Designing a small binder for a secreted actinomycete protein

A tryptophan on a beta strand offers its broad ring to the binder at this site on a secreted protein from Actinomycetes. Around it lie a tyrosine, prolines and a mix of acidic and basic side chains.

Target sequence: MPAGTVSAAGAGTTTAGAVTADDTPPPAVEDFAYPEADRIFKERGIKLKSGDGHILLATCDSRPGLLEVNARGMSTTDPVGHGRFCFQVTGATGRLSLELPSVYGAKGNDYAVRVDMQTGTEAKSFDVQKNKWTPVGETADPQERVFTLLEITATA

Starting binder, a helical miniprotein of 67 residues: QSIEKAYFKFYIYMFAVLQGIKDHKDLSKKDIKKFERIFQKHKKLGYDPEKDSEKDLEKILKEFINN

Predicted complex (target, then binder):
């Protein structure tokens, strides 16, 4: 056996990622940890996890074209914002991974926006109507279950 | 569940948040009935929740606050 077969592949498992980037797919979509996430959580009660930089938290009413998401029960965790969370959306597409409990509505902008939510073990998605208030989560659920917002995606 | 019912629930939740209430269930029965009357009035005047406009929502909320 050539020395090059030095059984580095000792298990029947292909050595994942051990070699050069053979058959490397095109570069993955960029996904970055959200800056200042711990401070924002402490101040506003929203966990901003990661995203591609195209959906960014912004001050509500600060400019046209903001996406708004509404959460209830936030009087102590978001004393300044009162459960109104607004986002600037840029580029052709955008993605934001987050955690915001008790979301019940959203106001769309010019993007096609989808919110991915979870209640207990069940996942559901809601399309936010362009430039309109849209019930999502609890208010859109006949059983009035509480939903946590986990991802926002936007397409121009 | 009808789209109208979803929007009614959305409006009552938004009102509760604007009043600083942690949960819409803290609204009194009187407040809920008052909101329902105002919502039905606007519906009779041609308000369509599916065509919702920011002006119509503001009118409903202002009327509730001022009455």
């Amino acid at each position: 056996m050539p020395a090059g077969t030095v059984s580095a592949a000792g298990a029947g498992t292909t050595t994942a990622g051990a070699v050069t980037a053979d058959d490397t797919p095109p570069p993955a979509v960029e996904d970055f940890a959200y800056p200042e996430a711990d401070r924002i959580f402490k101040e506003r009660g929203i966990k901003l996890k990661s995203g591609d930089g195209h959906i960014l938290l912004a001050t509500c009413d600060s400019r046209p074209g903001l996406l708004e998401v509404n959460a209830r029960g936030m009087s102590t965790t978001d004393p300044v914002g009162h459960g109104r969370f607004c986002f600037q959306v840029t580029g052709a597409t955008g993605r934001l991974s987050l955690e915001l409990p008790s979301v019940y509505g959203a106001k769309g902008n010019d993007y096609a926006v989808r919110v991915d939510m979870q209640t207990g073990t069940e996942a559901k998605s809601f399309d936010v109507q362009k430039n309109k208030w849209t019930p999502v989560g609890e208010t859109a659920d006949p059983q009035e279950r509480v939903f946590t917002l986990l991802e926002i995606t936007a397409t121009a | 569940q009808s789209i109208e019912k979803a929007y009614f629930k959305f409006y009552i939740y938004m009102f509760a948040v604007l009043q600083g209430i942690k949960d819409h269930k803290d609204l009194s029965k009187k407040d809920i009935k008052k909101f329902e009357r105002i919502f039905q009035k606007h519906k009779k005047l041609g308000y369509d929740p599916e065509k919702d406009s920011e002006k119509d929502l503001e009118k409903i909320l202002k009327e509730f606050i001022n009455n």

All structures and binding outcomes here are computed estimates, untested by experiment. Each mutant is built from and compared with the working design, the best one so far.

At the start, the binder's first helix lies across the site. Its Tyr7 and Phe10 rest against the target's Trp133 and Pro135, while its Lys9 forms a salt bridge with the target's Glu144.

With arginine in place of the binder's Tyr13, would the target be held more firmly in the prediction? Yes, far more firmly. The tyrosine, on the first helix, packs against the target's Arg72, Tyr104, Glu138 and Thr139 and hydrogen-bonds to Glu138. Arginine keeps most of that packing and forms salt bridges with Glu138 and Glu144, which probably outweigh repulsion from Arg72. The binder's Ser53 also gains packing and a hydrogen bond to the backbone of the target's Trp133. This mutant becomes the working design.

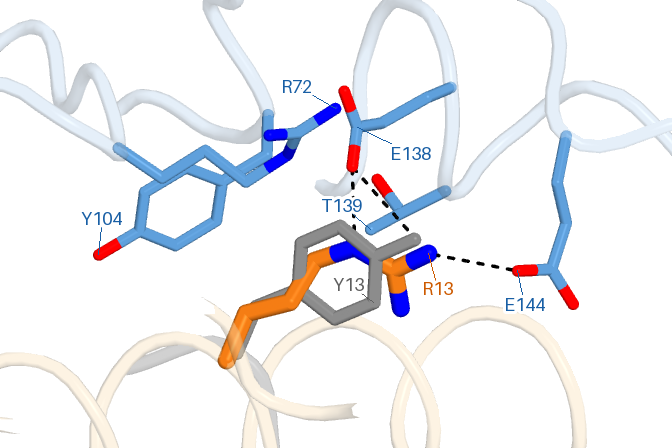
Arginine (orange) in place of the binder's Tyr13 (gray), with target residues in blue, including Arg72, Glu138 and Glu144. Only one of the repeated predictions is pictured each time, with dashes for its possible hydrogen bonds; only those that persist from model to model count as bonds in the text.

Is the mutant with tryptophan in place of Arg13 predicted to retain less affinity? Yes, much less. The ring packs against the same target residues as the original tyrosine, but the salt bridges vanish, as does the packing of the binder's Ser53. Bulk seems a poor substitute for charge beside these glutamates. Arg13 stays.

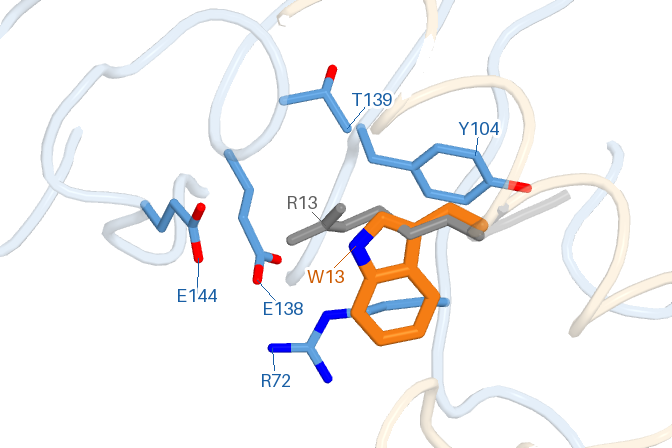
Tryptophan in place of Arg13, near the target's Tyr104, Glu138 and Glu144.

Does predicted binding improve with lysine in place of Met14, aspartate in place of Lys22 and glutamate in place of Lys30? Yes, it goes up. On the first helix, methionine touches only the target's Trp133. Lysine keeps that contact, adds Tyr104, and reaches Glu68 with a salt bridge and Asn70 with a hydrogen bond, despite the nearby positive Arg84.

In the following binder loop, Lys22 only grazes the target, whereas aspartate sits against the target's Gly73 and hydrogen-bonds to Ser75 and the backbone of Met74 and Ser75. Position 30, on the second helix, makes no lasting contact either way. The new polar bonds plausibly explain the gain, but no single mutation can be credited. All three are carried forward.

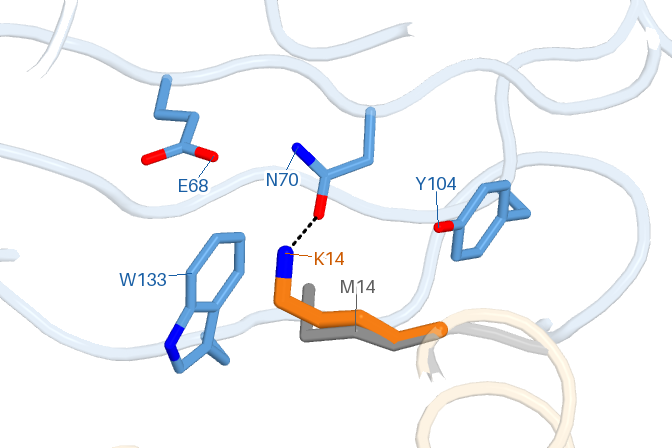
Lysine in place of Met14, with the target's Glu68, Asn70, Tyr104 and Trp133.

Would threonine in place of Asp31, lysine in place of Glu50 and leucine in place of Lys59 give a firmer predicted hold? No, about the same. Binder positions 31 and 59, on the second and third helices, stay clear of the target. Loop position 50 bonds to the target's Lys132 through its backbone, which lysine does here just as glutamate does. None is kept.

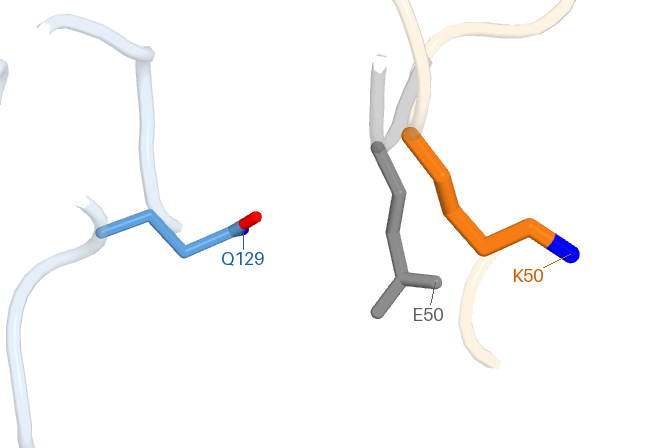
Lysine in place of Glu50, near the target's Gln129.

Does the mutant with methionine in place of Val17 retain less computed affinity? No, it retains about as much. On the first helix, valine packs against the target's Arg72 and Tyr104, while the longer methionine reaches His82 and Arg84 instead. The binder's Lys14 loses its packing on Tyr104, and its Asp22 gains some on the target's Ser75. The exchange looks even, and valine stays.

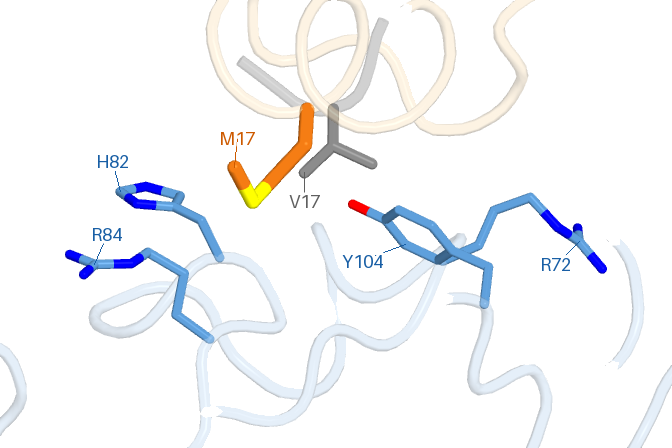
Methionine in place of Val17, among the target's Arg72, His82, Arg84 and Tyr104.

Does tyrosine in place of Asp22 improve predicted binding? No, it worsens it. Tyrosine still touches the target's Gly73 but loses the hydrogen bonds to Met74 and Ser75, and the binder's Lys14 and Val17 stop packing against the target's Tyr104. A compact carboxylate probably suits this loop's hydrogen-bond donors better than a large ring. Asp22 remains.

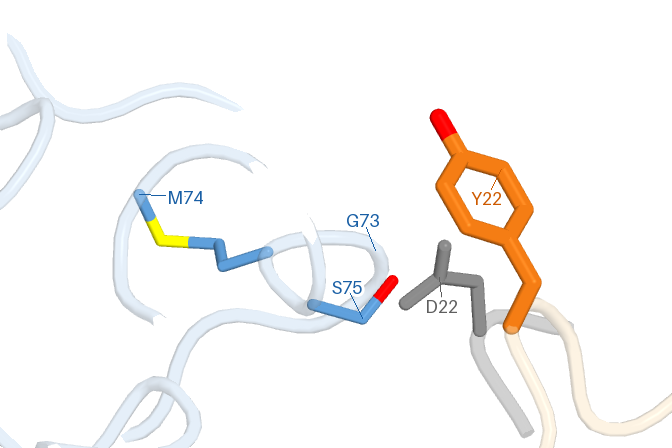
Tyrosine in place of Asp22, beside the target's Gly73, Met74 and Ser75.

With glutamate in place of Lys33, tyrosine in place of His42 and lysine in place of Glu50, would the modeled hold be firmer? No, it is less firm. Positions 33 and 42, on the binder's second helix, make no lasting target contact. This time Lys50 loses the backbone bond to the target's Lys132, and the binder's Tyr7 and Ser53 lose hydrogen bonds to the target's Gln129 and Trp133, respectively. That loosening may explain the decline, though its source is unclear. The set is dropped.

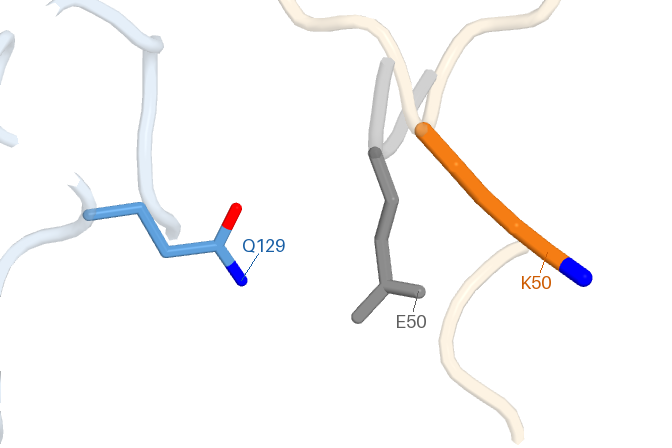
Lysine in place of Glu50, shown with the target's Gln129.

Is less affinity predicted with phenylalanine in place of Tyr7, threonine in place of Val17 and arginine in place of Glu54? Yes, less. Lacking the hydroxyl, Phe7 gives up hydrogen bonds to the target's Gln129 and Trp133 and packs only on Pro135. Thr17 keeps valine's packing and adds a hydrogen bond to the target's Tyr104. On the third helix, Arg54 forfeits glutamate's salt bridge to the target's Lys107. The binder's Lys14 also loses its bond to the target's Asn70. These polar losses are the likely cause, though their shares cannot be separated. The working design stands.

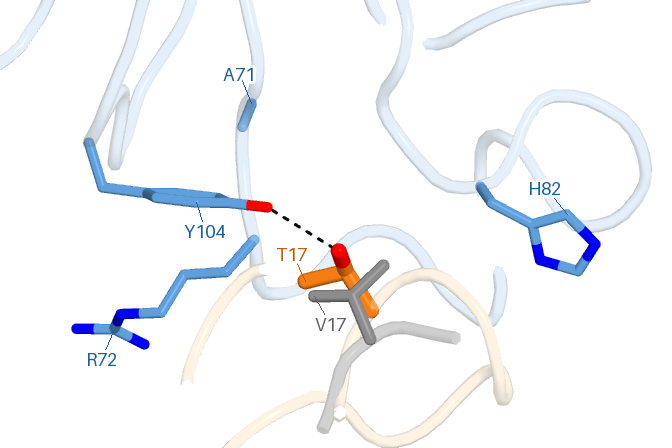
Threonine in place of Val17, near the target's Arg72, His82 and Tyr104.

Do arginine in place of Lys9, serine in place of Arg13 and tyrosine in place of Lys14 raise predicted binding? No, it stays about the same. Arg9 still packs against the target's Thr139 and Glu144, but without the salt bridge. Ser13 touches only the target's Tyr104 and Tyr14 only its Trp133, so their salt bridges go too. The binder's Lys25 now pairs with the target's Glu144 and may compensate in part, but the contacts do not fully explain the level result. None is adopted.

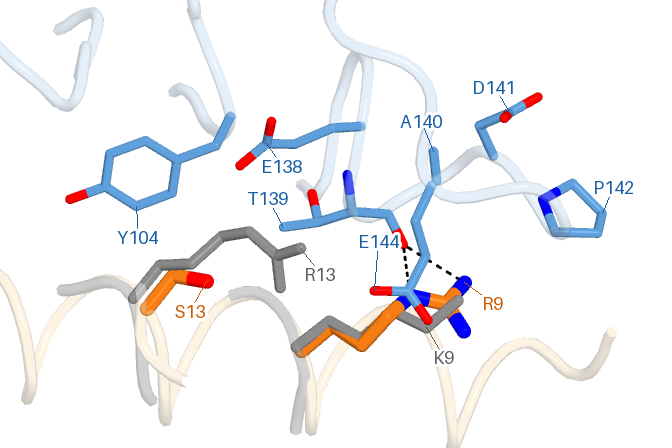
Arginine in place of Lys9 and serine in place of Arg13, near the target's Tyr104, Glu138, Thr139 and Glu144.

Would phenylalanine in place of Asp56 give a firmer predicted hold? Yes, a firmer one. Neither side chain at this third-helix position has lasting contact with the target. The binder's Glu50, however, trades its backbone bond to the target's Lys132 for packing and a hydrogen bond with Gln129. The effect appears indirect, perhaps through how the helix and preceding loop settle. Phe56 joins the working design.

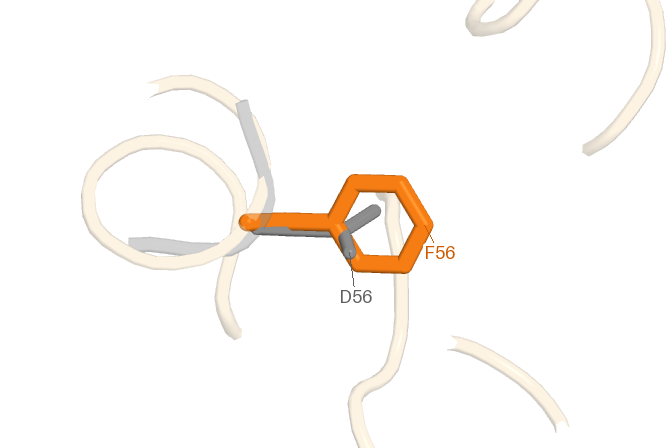
Phenylalanine in place of Asp56, with no target residue close enough to draw.

In this new background, does methionine in place of Val17 leave less computed affinity? No, about as much. Methionine again leaves the target's Arg72 and Tyr104, now for His82, Gly83 and Arg84, and the binder's Lys14 again loses its packing on Tyr104. One patch seems to replace another, and valine stays.

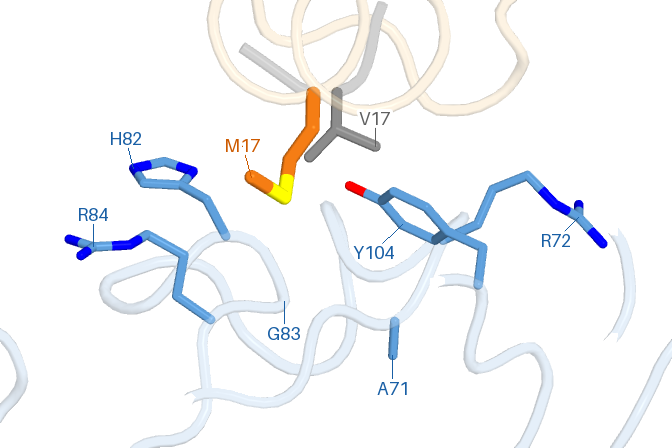
Methionine in place of Val17, with the target's Arg72, His82, Gly83, Arg84 and Tyr104.

Does glutamate in place of Lys5 improve predicted binding? No, it stays about level. Although on the first helix, neither side chain engages the target, so reversing the charge appears to matter little. Lys5 remains.

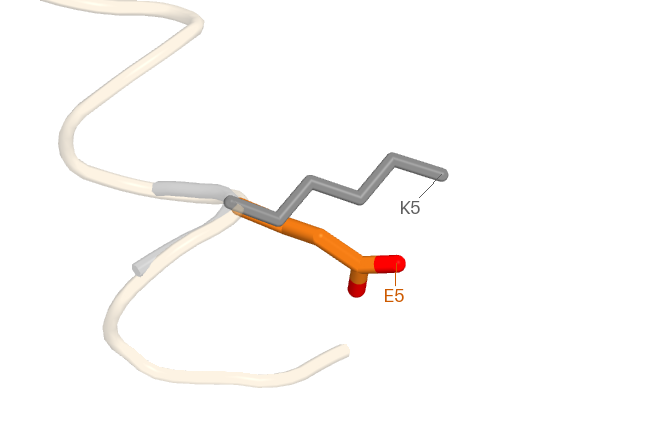
Glutamate in place of Lys5, with no target residue in drawing range.

Would tyrosine in place of His42, alone, tighten the modeled hold? No, it is about as firm as before. Neither ring on the second helix makes lasting target contact, and histidine stays.

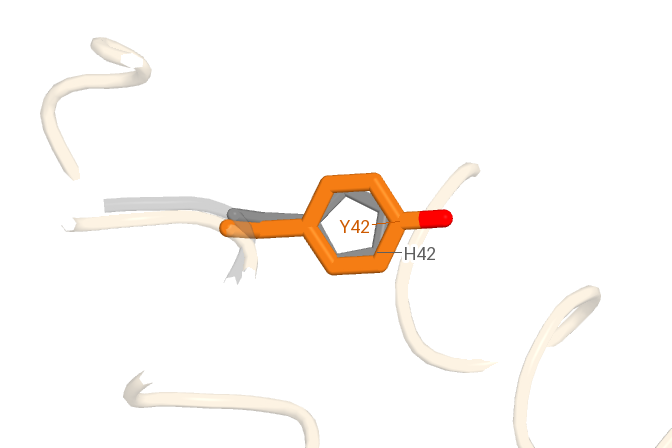
Tyrosine in place of His42, with no target residue nearby.

Is the mutant with glutamate in place of Gln40 predicted to retain less affinity? No, about the same. The added charge on the second helix finds no target partner, nor does the original amide. Gln40 is kept.

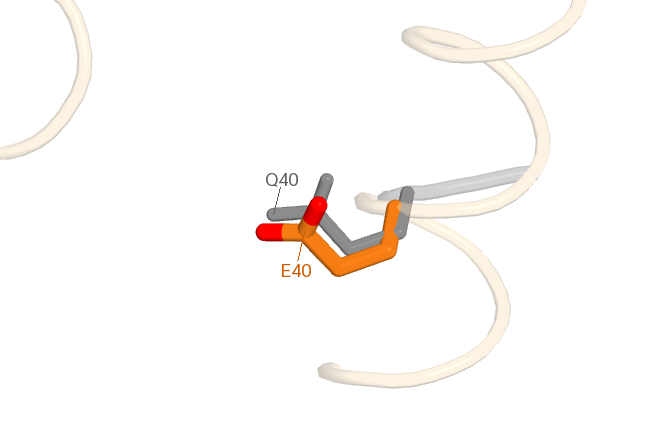
Glutamate in place of Gln40, with no target residue near enough to show.

Does lysine in place of Ile65 strengthen predicted binding? No, it changes little. This swap of a hydrophobic side chain for a charged one lies at the end of the third helix, off the interface, and is not kept.

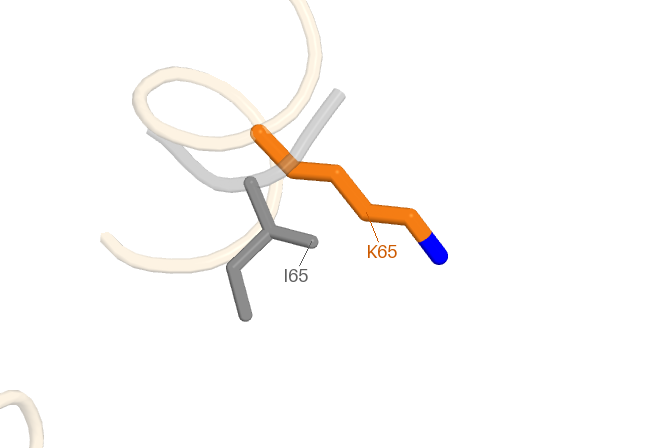
Lysine in place of Ile65, with no target residue in range.

Would leucine in place of Phe35 make the computed hold firmer? No, it is much the same. Both are hydrophobic, and neither engages the target from the second helix. Phe35 stays.

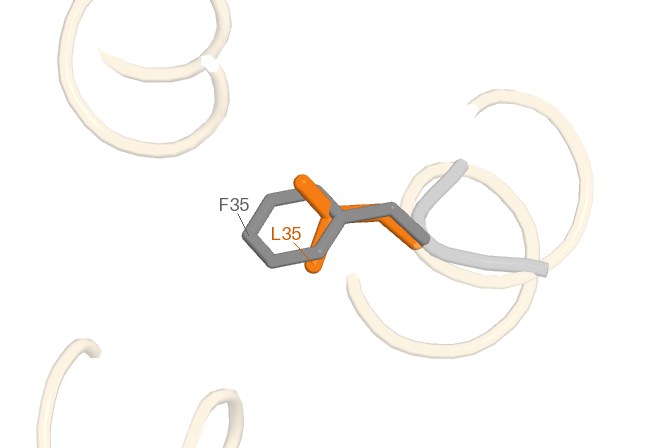
Leucine in place of Phe35, with no target residue close by.

Does glutamate in place of Lys33, alone, leave less predicted affinity? No, about as much, with no target contact either way, and lysine stays. Tyr42 and Glu33 are thus each tolerated in this background, as Lys50 is in another combination, so their joint decline cannot be pinned on any one.

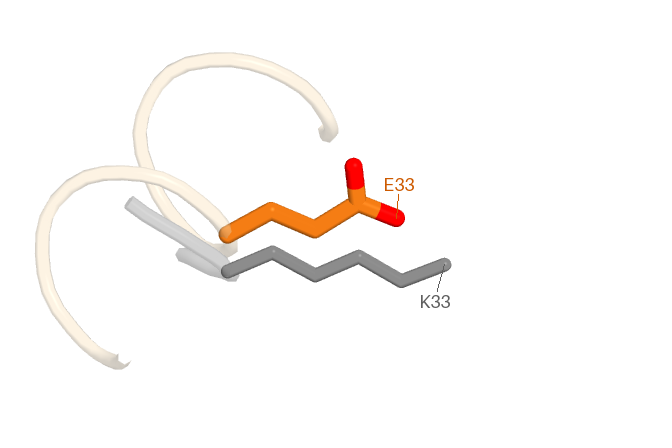
Glutamate in place of Lys33, with no target residue within drawing distance.

The best design overall carries Arg13, Lys14, Asp22, Glu30 and Phe56. It is predicted to bind far better than the starting binder, with a confidently modeled interface.

Final sequence: QSIEKAYFKFYIRKFAVLQGIDDHKDLSKEDIKKFERIFQKHKKLGYDPEKDSEKFLEKILKEFINN

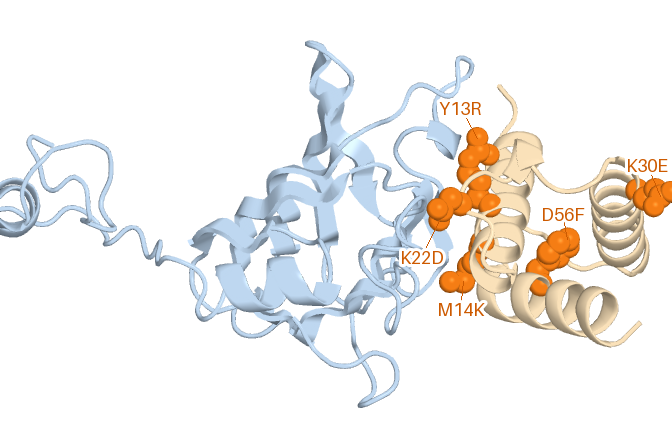
The final complex, with the target in pale blue, the binder in pale orange and side chains that differ from the start as orange spheres.

The predictions favor a first helix that combines aromatic packing with well-placed charge. Binder Tyr7 and Phe10 cover the target's Trp133 and Pro135, with tyrosine adding hydrogen bonds, though Phe10 is never varied. Arginine at binder position 13, facing the target's Glu138 and Glu144, gives the clearest gain. Lysines at 9 and 14 also meet target glutamates, although one mutant replaces all three with little predicted change. Position 17 accepts valine or methionine.

At the edges, the models favor aspartate at binder position 22 for the target's Met74 and Ser75, and phenylalanine at 56, apparently for indirect support. Binder Glu54 pairs with the target's Lys107, while binder Ser53 and Leu57 flank its Trp133. The predictions argue against aromatic rings at 13 or 22 and against stripping the polar contacts of 7 and 54 together, and they show little to gain from the other single mutations tried off the interface.